# Side-Chain Substitutions in a Minibinder Against a DUF3237 Protein

A phenylalanine on a β-strand, flanked by aliphatic side chains and arginines, marked the centre of the site examined here. It belonged to a DUF3237 domain-containing protein from Clavicipitaceae, the target of a 63-residue minibinder. All structures and outcomes were computed, and none was measured in an experiment.

Target sequence: MPALEFDFRIAVALNPEPSRVESKIQKEIATVAAGQWSGSFGNGRVLAGGYDLGQARGFRPIRIVEGAFVLQTSDQPAAILEMRTRGSLSGPCDILDSLLGPGQSKDIDARQYGFRMFATVKTPDKRYAEIVNCGLWVASGMWSGEELIIDAYRVA

Starting binder sequence: MSEEDKEFEKFAIRLIKALRFFREVFGDNGDFSWEEIVEIAEAQFEDDYEPKIKDFFKELRKL

Structure prediction before any mutation:
């Protein structure tokens, strides 16, 4: 049976100090400082202005995660693609707090946690809309140093 | 069937594949219930193919 195909990667640098939001439900938001992306439909930069958000679910060893990333293509004129992710980060709570908490370097072995998401990409740019707007991806994430790396696999 | 209906059926098949993959590969041995996986997916895709997608998730929850 056809399986998932690796399709594109983003690698983003997050600003080092996440903001805590909401007094009743813990949410930690890290904003995007910069990044790069590449894949089957192009390559370019990840612009500032997006975010990566984690939300606790009680004392369970999970966090609900959500991301928004602004991808700029390297062609002329450049297109803007909006990538959105939603999924989960699972593992021991101390590890999850370290991954989502303050700090510039995440030196935690990726085998100690699971980081899994649904993803979509949307754009008004006609060169890319037919390629991405109706697409559906599943993705895995990993921190490598100060970068968050997300690999997206297109569901056929 | 209309073309719009055909396109949604193709999307729905892919969404079912993604839900199964998410559960079986990423969540099956993890800390998620099926209900949580569906909740995450519904939030991700809530604006795609409205209102068909809402009806899809309503029916999915009955299973």
């Amino acid at each position: 049976m056809p399986a998932l195909e690796f399709d594109f990667r983003i690698a983003v640098a997050l600003n080092p100090e996440p903001s805590r939001v909401e007094s009743k439900i813990q949410k930690e938001i890290a904003t995007v400082a910069a990044g790069q992306w590449s894949g089957s439909f192009g390559n370019g930069r990840v612009l500032a202005g997006g975010y990566d958000l984690g939300q606790a679910r009680g004392f369970r060893p999970i966090r609900i995660v959500e991301g928004a990333f602004v991808l700029q293509t390297s062609d002329q004129p450049a297109a803007i693609l909006e990538m959105r992710t939603r999924g989960s980060l699972s593992g021991p709570c101390d590890i999850l707090d370290s991954l989502l908490g303050p700090g510039q370097s995440k030196d935690i072995d990726a085998r100690q946690y699971g980081f899994r998401m649904f993803a979509t990409v949307k754009t008004p740019d006609k060169r890319y809309a037919e390629i991405v707007n109706c697409g559906l991806w599943v993705a895995s994430g990993m921190w490598s140093g100060e970068e968050l790396i997300i690999d997206a696999y297109r569901v056929a | 069937m209309s073309e719009e209906d055909k396109e949604f059926e193709k999307f729905a098949i892919r969404l079912i594949k993604a839900l199964r993959f998410f559960r079986e590969v990423f969540g099956d041995n993890g800390d998620f219930s099926w209900e949580e996986i569906v909740e995450i997916a519904e939030a991700q895709f809530e604006d795609d193919y409205e209102p068909k997608i809402k009806d899809f998730f309503k029916e999915l929850r009955k299973l």

In the starting model, that phenylalanine, target F118, was surrounded by binder residues A18 and F22 from helix 1 and I40, A41, Q44 and F45 from helix 2. Helix 1 also lay against target L136 and the C-terminal V155 and A156, while binder E36 and D48 paired with basic target residues. Each candidate was made from, and compared with, the baseline, meaning the best design up to that point.

## 1. N29E and Q44R

Judged against the baseline, N29E with Q44R conferred greatly diminished predicted binding. Binder N29, in helix 1, had made no steady contact. Q44, in helix 2, had hydrogen-bonded to target T120 and the backbone of R84 and R86, while resting against T85, R86 and F118. The candidate could not be placed with confidence. A long, positive side chain plausibly suited this arginine-flanked position poorly, although the substitutions were not separated.

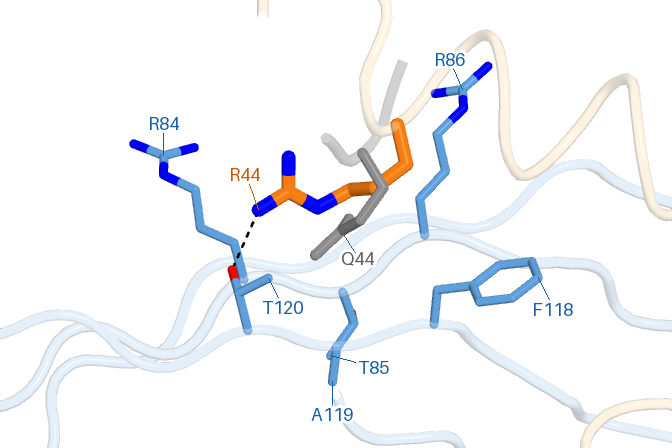
Q44R near target R84, R86, F118 and T120, with the old side chain in gray, the new one in orange and target residues in blue. Only one of the repeated predictions is pictured each time, with dashes for its possible hydrogen bonds; some don't hold up in repeat predictions, and the text doesn't count them.

## 2. A18M and D31G

A18M with D31G was predicted to reduce affinity sharply relative to the baseline. The methyl group of binder A18 had sat against target F118, and loop residue D31 had touched target I62 and hydrogen-bonded through its backbone to R60. No reliable pose emerged. Methionine may have crowded the central contact, or glycine may have loosened the loop.

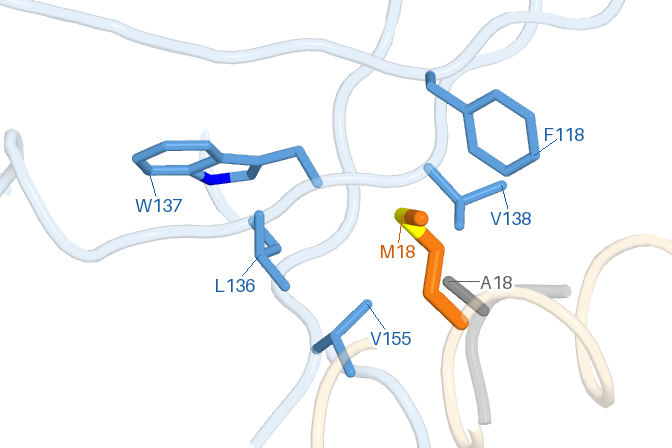
A18M beside target F118, L136, V138 and V155.

## 3. N29E, A43E and Q44R

Introducing N29E, A43E and Q44R into the binder greatly weakened modelled binding. A43, in helix 2, had lain against target R86, so a glutamate there could in principle form a salt bridge. Adding it did not rescue the pair from the first candidate, and the complex remained too uncertain for new contacts to be read.

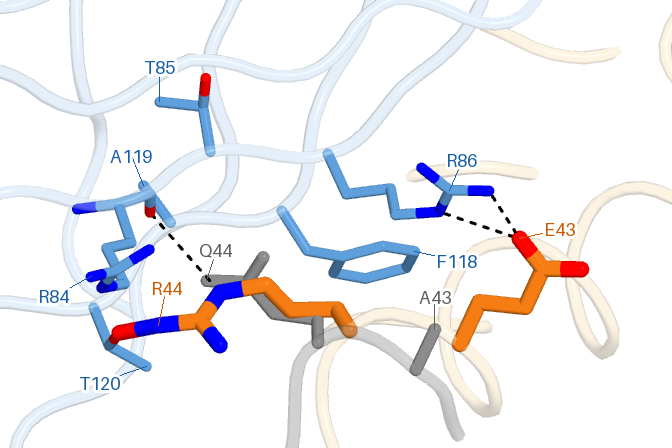
Q44R and A43E alongside target R84, T85, R86 and F118.

## 4. F11Y and R14G

According to the structural model, F11Y with R14G decreased binding. In helix 1, tyrosine kept the contact that F11 had made with target L136. Binder R14 had hydrogen-bonded to the backbone of target C134 and leaned on V155 and A156, whereas glycine only grazed L136, V155 and A156. Binder K17 also lost its hydrogen bond to target A156, and binder I40 its contact with G87. These changes pointed to removal of the arginine as the likelier cause.

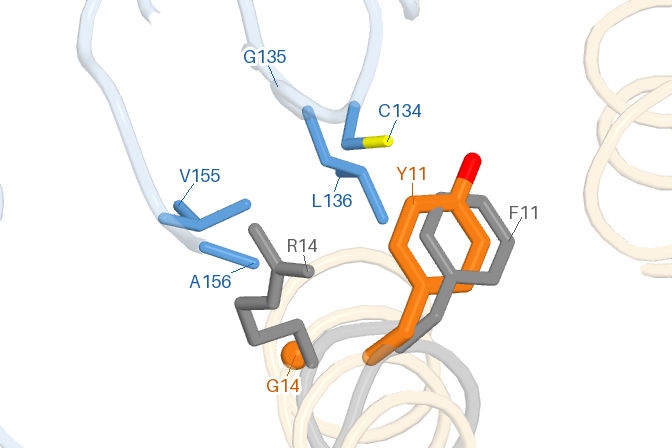
R14G and F11Y near target C134, L136, V155 and A156.

## 5. F11Y, A43E and Q44R

Against the baseline, F11Y, A43E and Q44R together conferred much poorer predicted binding. Binder Y11 still met target L136, and binder E43 still met R86. R44 stayed against target R84, T85 and F118, but made none of glutamine's hydrogen bonds and brought its positive charge close to that of R84. This suggested that arginine had exchanged well-matched polar contacts for repulsion.

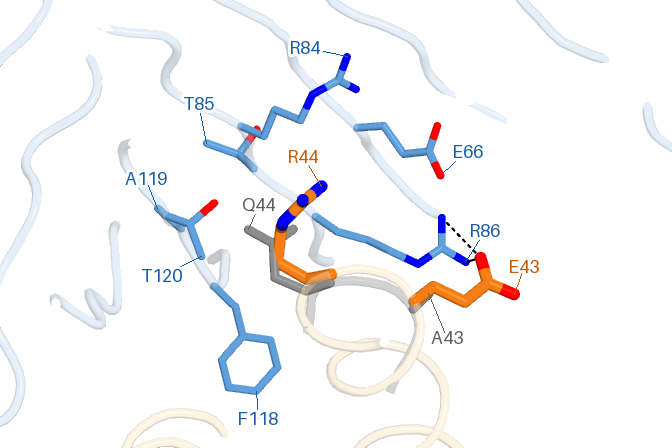
Q44R and A43E with target E66, R84, R86, F118 and T120.

## 6. F11Y and Q44R

F11Y with Q44R was predicted to lower affinity far below that of the baseline. No dependable arrangement was found, so the fate of the binder's contacts with target L136 and the R84–R86 strand was unknown. Q44R was the stronger suspect, because it had also fared badly without F11Y.

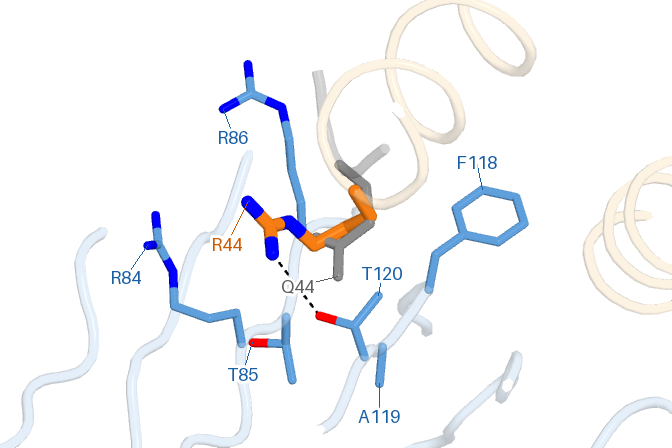
Q44R next to target R84, T85, R86 and T120.

## 7. D31N and E36P

Placing D31N and E36P in the binder weakened computed binding. N31 kept neither of the loop's contacts through D31, with target R60 and I62. Proline, in helix 2, gave up the salt bridges from E36 to target R57 and R60 and made no lasting contact of its own. Both substitutions removed negative charge beside a basic patch, which probably contributed, and proline may also have disturbed the helix.

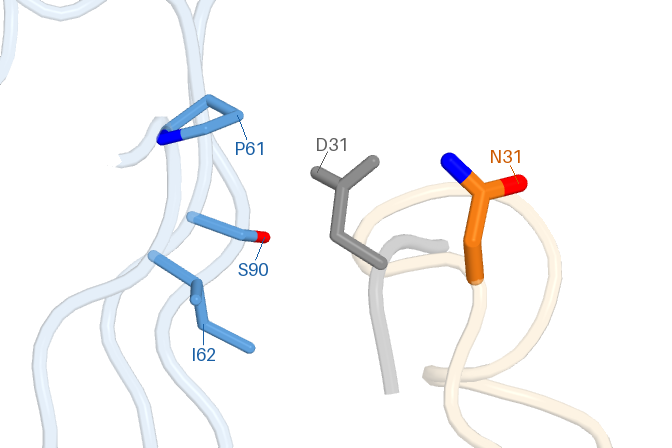
D31N near target P61, I62 and S90.

## 8. F11M and Q44D

In the model, F11M with Q44D decreased binding severely, leaving the binder without a trustworthy placement. Methionine replaced the ring that had rested on target L136. Aspartate is shorter than glutamine and has no side-chain hydrogen-bond donor, so it probably could not reproduce the bonds to the target backbone, even though its charge complemented the nearby arginines.

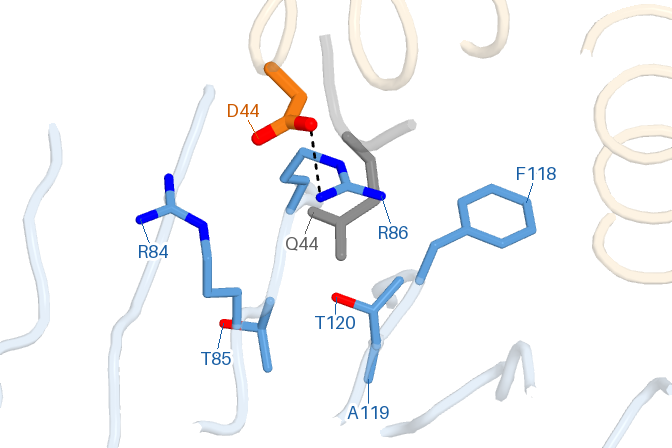
Q44D among target R84, R86, F118 and T120.

## 9. F26M and L63Q

Judged against the baseline, F26M with L63Q conferred improved predicted binding. Binder F26, in helix 1, had lain against target R116, whereas methionine only brushed S88. The binder's terminal residue 63 made no steady contact before or after, and binder F21 gained a contact with target M1. A flexible methionine may have let helix 1 settle differently, but the contacts did not clearly explain the gain. Both substitutions were carried into the new baseline.

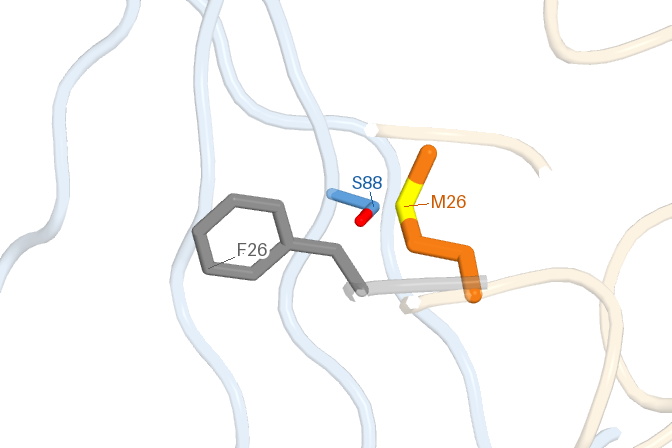
F26M beside target S88, with the old binder laid onto the new pose.

## 10. A18S, D31Y and I40V

Compared with the new baseline, A18S, D31Y and I40V were predicted to reduce affinity greatly, and the pose was unresolved. Binder A18 and I40 had both touched target F118, with I40 also reaching I64, R86 and G87. Serine added polarity to this largely nonpolar centre, and valine shortened its packing surface. Tyrosine put a bulky ring in the loop facing target R60 and I62. Any of these could have been responsible.

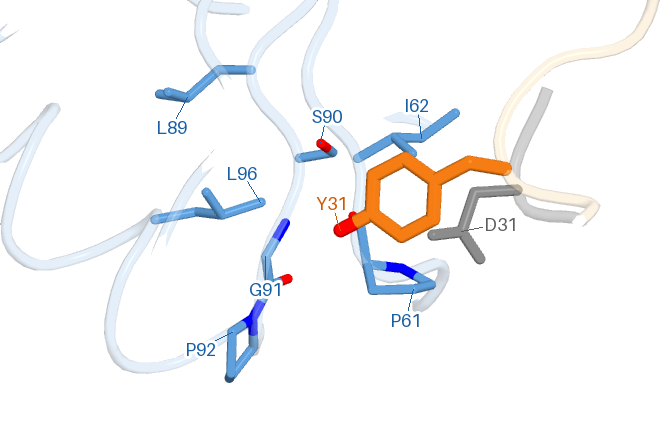
D31Y near target P61, I62, S90 and P92, with the variant laid onto the earlier design's pose.

## 11. N29E, F32L and A43E

Together, N29E, F32L and A43E in the binder strengthened predicted binding. E29 formed a hydrogen bond to target S90 where asparagine had lacked a stable partner, and E43 added a salt bridge to the existing contact with target R86. In the loop, F32 had touched target I62, I64 and S88, while the smaller leucine retained only I62. A salt bridge between binder E39 and target R57 was also lost.

The new polar contacts plausibly outweighed these losses, although no substitution was isolated. N29E and A43E had previously appeared only alongside Q44R, which further implicated the arginine in those results. All three substitutions joined the baseline.

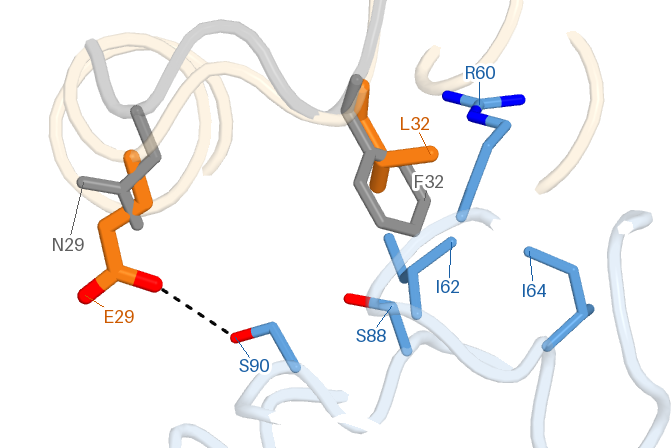
F32L and N29E with target R60, I62, I64, S88 and S90.

## 12. F11Y, Q44R and D48R

According to the model, F11Y, Q44R and D48R decreased binding by a wide margin, and no credible complex formed. Besides altering the side chains facing target L136 and the R84–R86 strand, this candidate reversed the charge of binder D48, a loop residue that had formed a salt bridge with target K122. Both new arginines would presumably have faced positive charge.

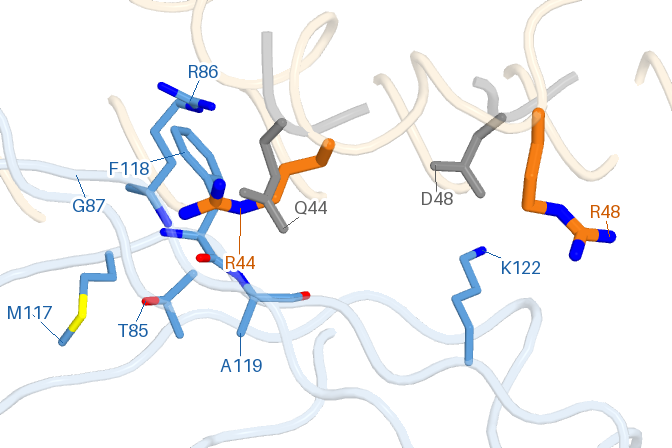
Q44R and D48R near target R86, F118 and K122, with the variant laid onto the earlier design's pose.

## 13. A18L and Q44E

Relative to the baseline, A18L with Q44E conferred far weaker computed binding, with the binder's position left uncertain. Glutamate has nearly the shape of glutamine, but lacks the amide that can donate hydrogen bonds to the target backbone. Leucine added bulk where alanine had met target F118. Methionine, serine and leucine at binder position 18 had now all accompanied large losses, consistent with a need for a small, nonpolar residue, although none was tested alone.

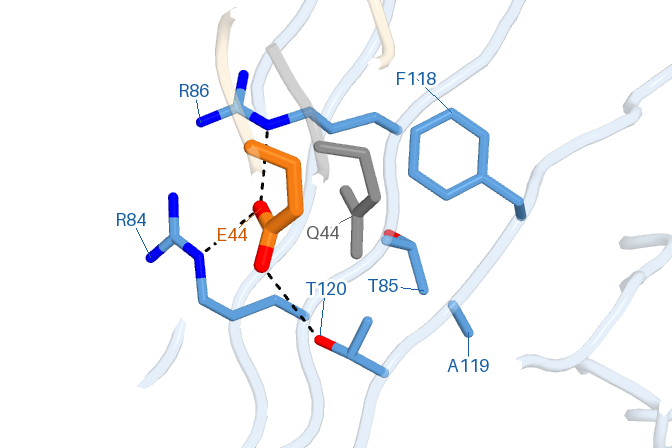
Q44E beside target R84, T85, R86 and T120.

## 14. K17R, E36D and F45D

K17R, E36D and F45D were predicted to cut affinity steeply from the baseline, and gave no reliable structure. The first two preserved charge but changed geometry, where binder K17 had met target V155 and A156 and binder E36 had paired with R60. F45D was the most drastic chemically, replacing a ring that had covered target F118, T120 and L136 with a small carboxylate. Burying that charge would probably have been costly.

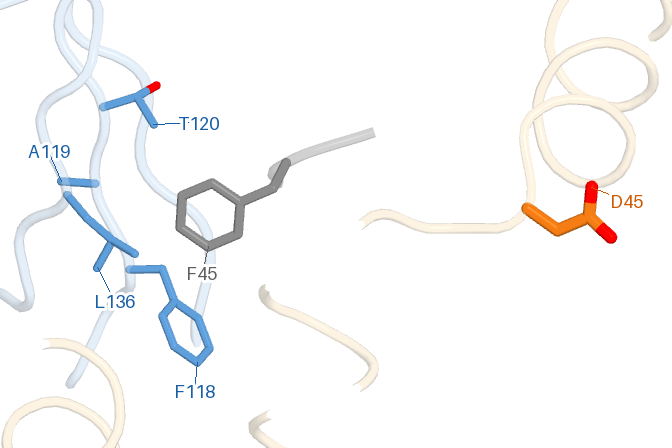
F45D by target F118, T120 and L136, with the variant laid onto the earlier design's pose.

## 15. L19I, F22V and L32I

Introducing L19I, F22V and L32I into the binder greatly weakened modelled binding, and the interface could not be defined. Binder F22 had spanned target R116, M117, F118 and V138, whereas binder L19 had only skimmed F118 and L32 had touched I62. All the replacements were hydrophobic, which suggested that size and shape mattered too. Valine was unlikely to cover the same surface as a ring, and β-branched residues at positions 19 and 22 may have destabilized helix 1.

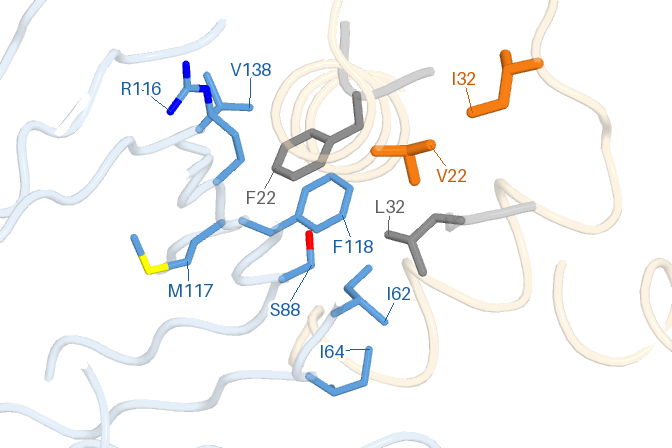
F22V and L32I near target I62, R116, F118 and V138, with the variant laid onto the earlier design's pose.

## 16. F21I and Q44R

In the structural model, F21I with Q44R decreased binding heavily, with no convincing pose. The ring of binder F21 had rested on target L4 and V138, which isoleucine may not have reached. Its effect could not be distinguished from that of replacing Q44, a change that had accompanied a large loss every time.

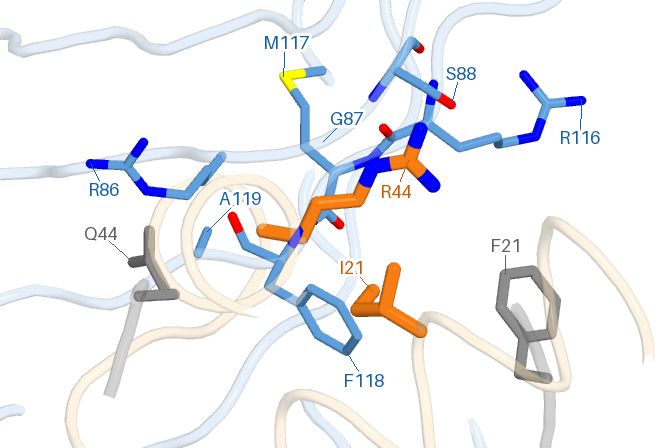
Q44R and F21I with target R86, S88, R116 and F118, the variant being laid onto the earlier design's pose.

## The final design and the preferences of the site

The best design was candidate 11, which carried F26M, N29E, F32L, A43E and L63Q. It was predicted to bind better than the starting design, and its interface was modelled with confidence.

Final binder sequence: MSEEDKEFEKFAIRLIKALRFFREVMGDEGDLSWEEIVEIAEEQFEDDYEPKIKDFFKELRKQ

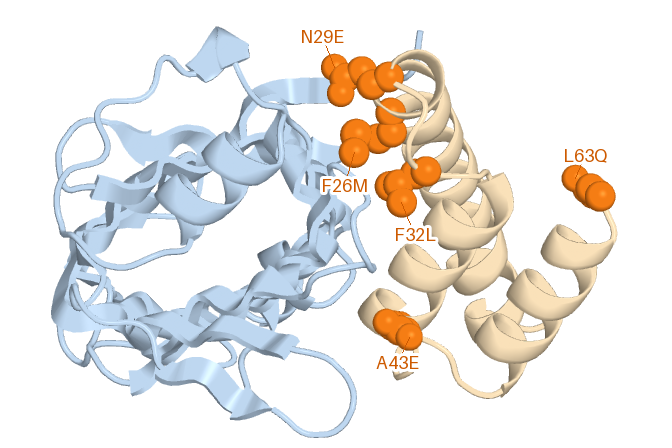
The whole final complex, with the target in pale blue, the binder in pale orange and side chains that differ from the start as orange spheres.

Because substitutions always came in groups, preferences at single positions remained inferences. The predictions favored a close-fitting nonpolar core around target F118, with a small alanine at binder position 18, aromatic rings at 22 and 45, and isoleucine at 40. Most consistently, they favored glutamine at 44, whose neutral amide bonded to the target backbone and T120. Along helix 1, the favored designs retained F11, R14, K17 and F21 against the target's L136, V138 and C-terminus.

Around this core, the predictions favored acidic binder residues: D31 and E36 near target R60, E43 against R86, D48 against K122, and E29 as a partner for S90. Binder positions 26 and 32 accepted methionine and leucine in place of rings. The changes to avoid, on this computed evidence, were a charge of either sign at 44, bulk or polarity at 18, smaller or charged residues in the aromatic core, removal of the R14 side chain, and loss of the acids facing the target's basic residues.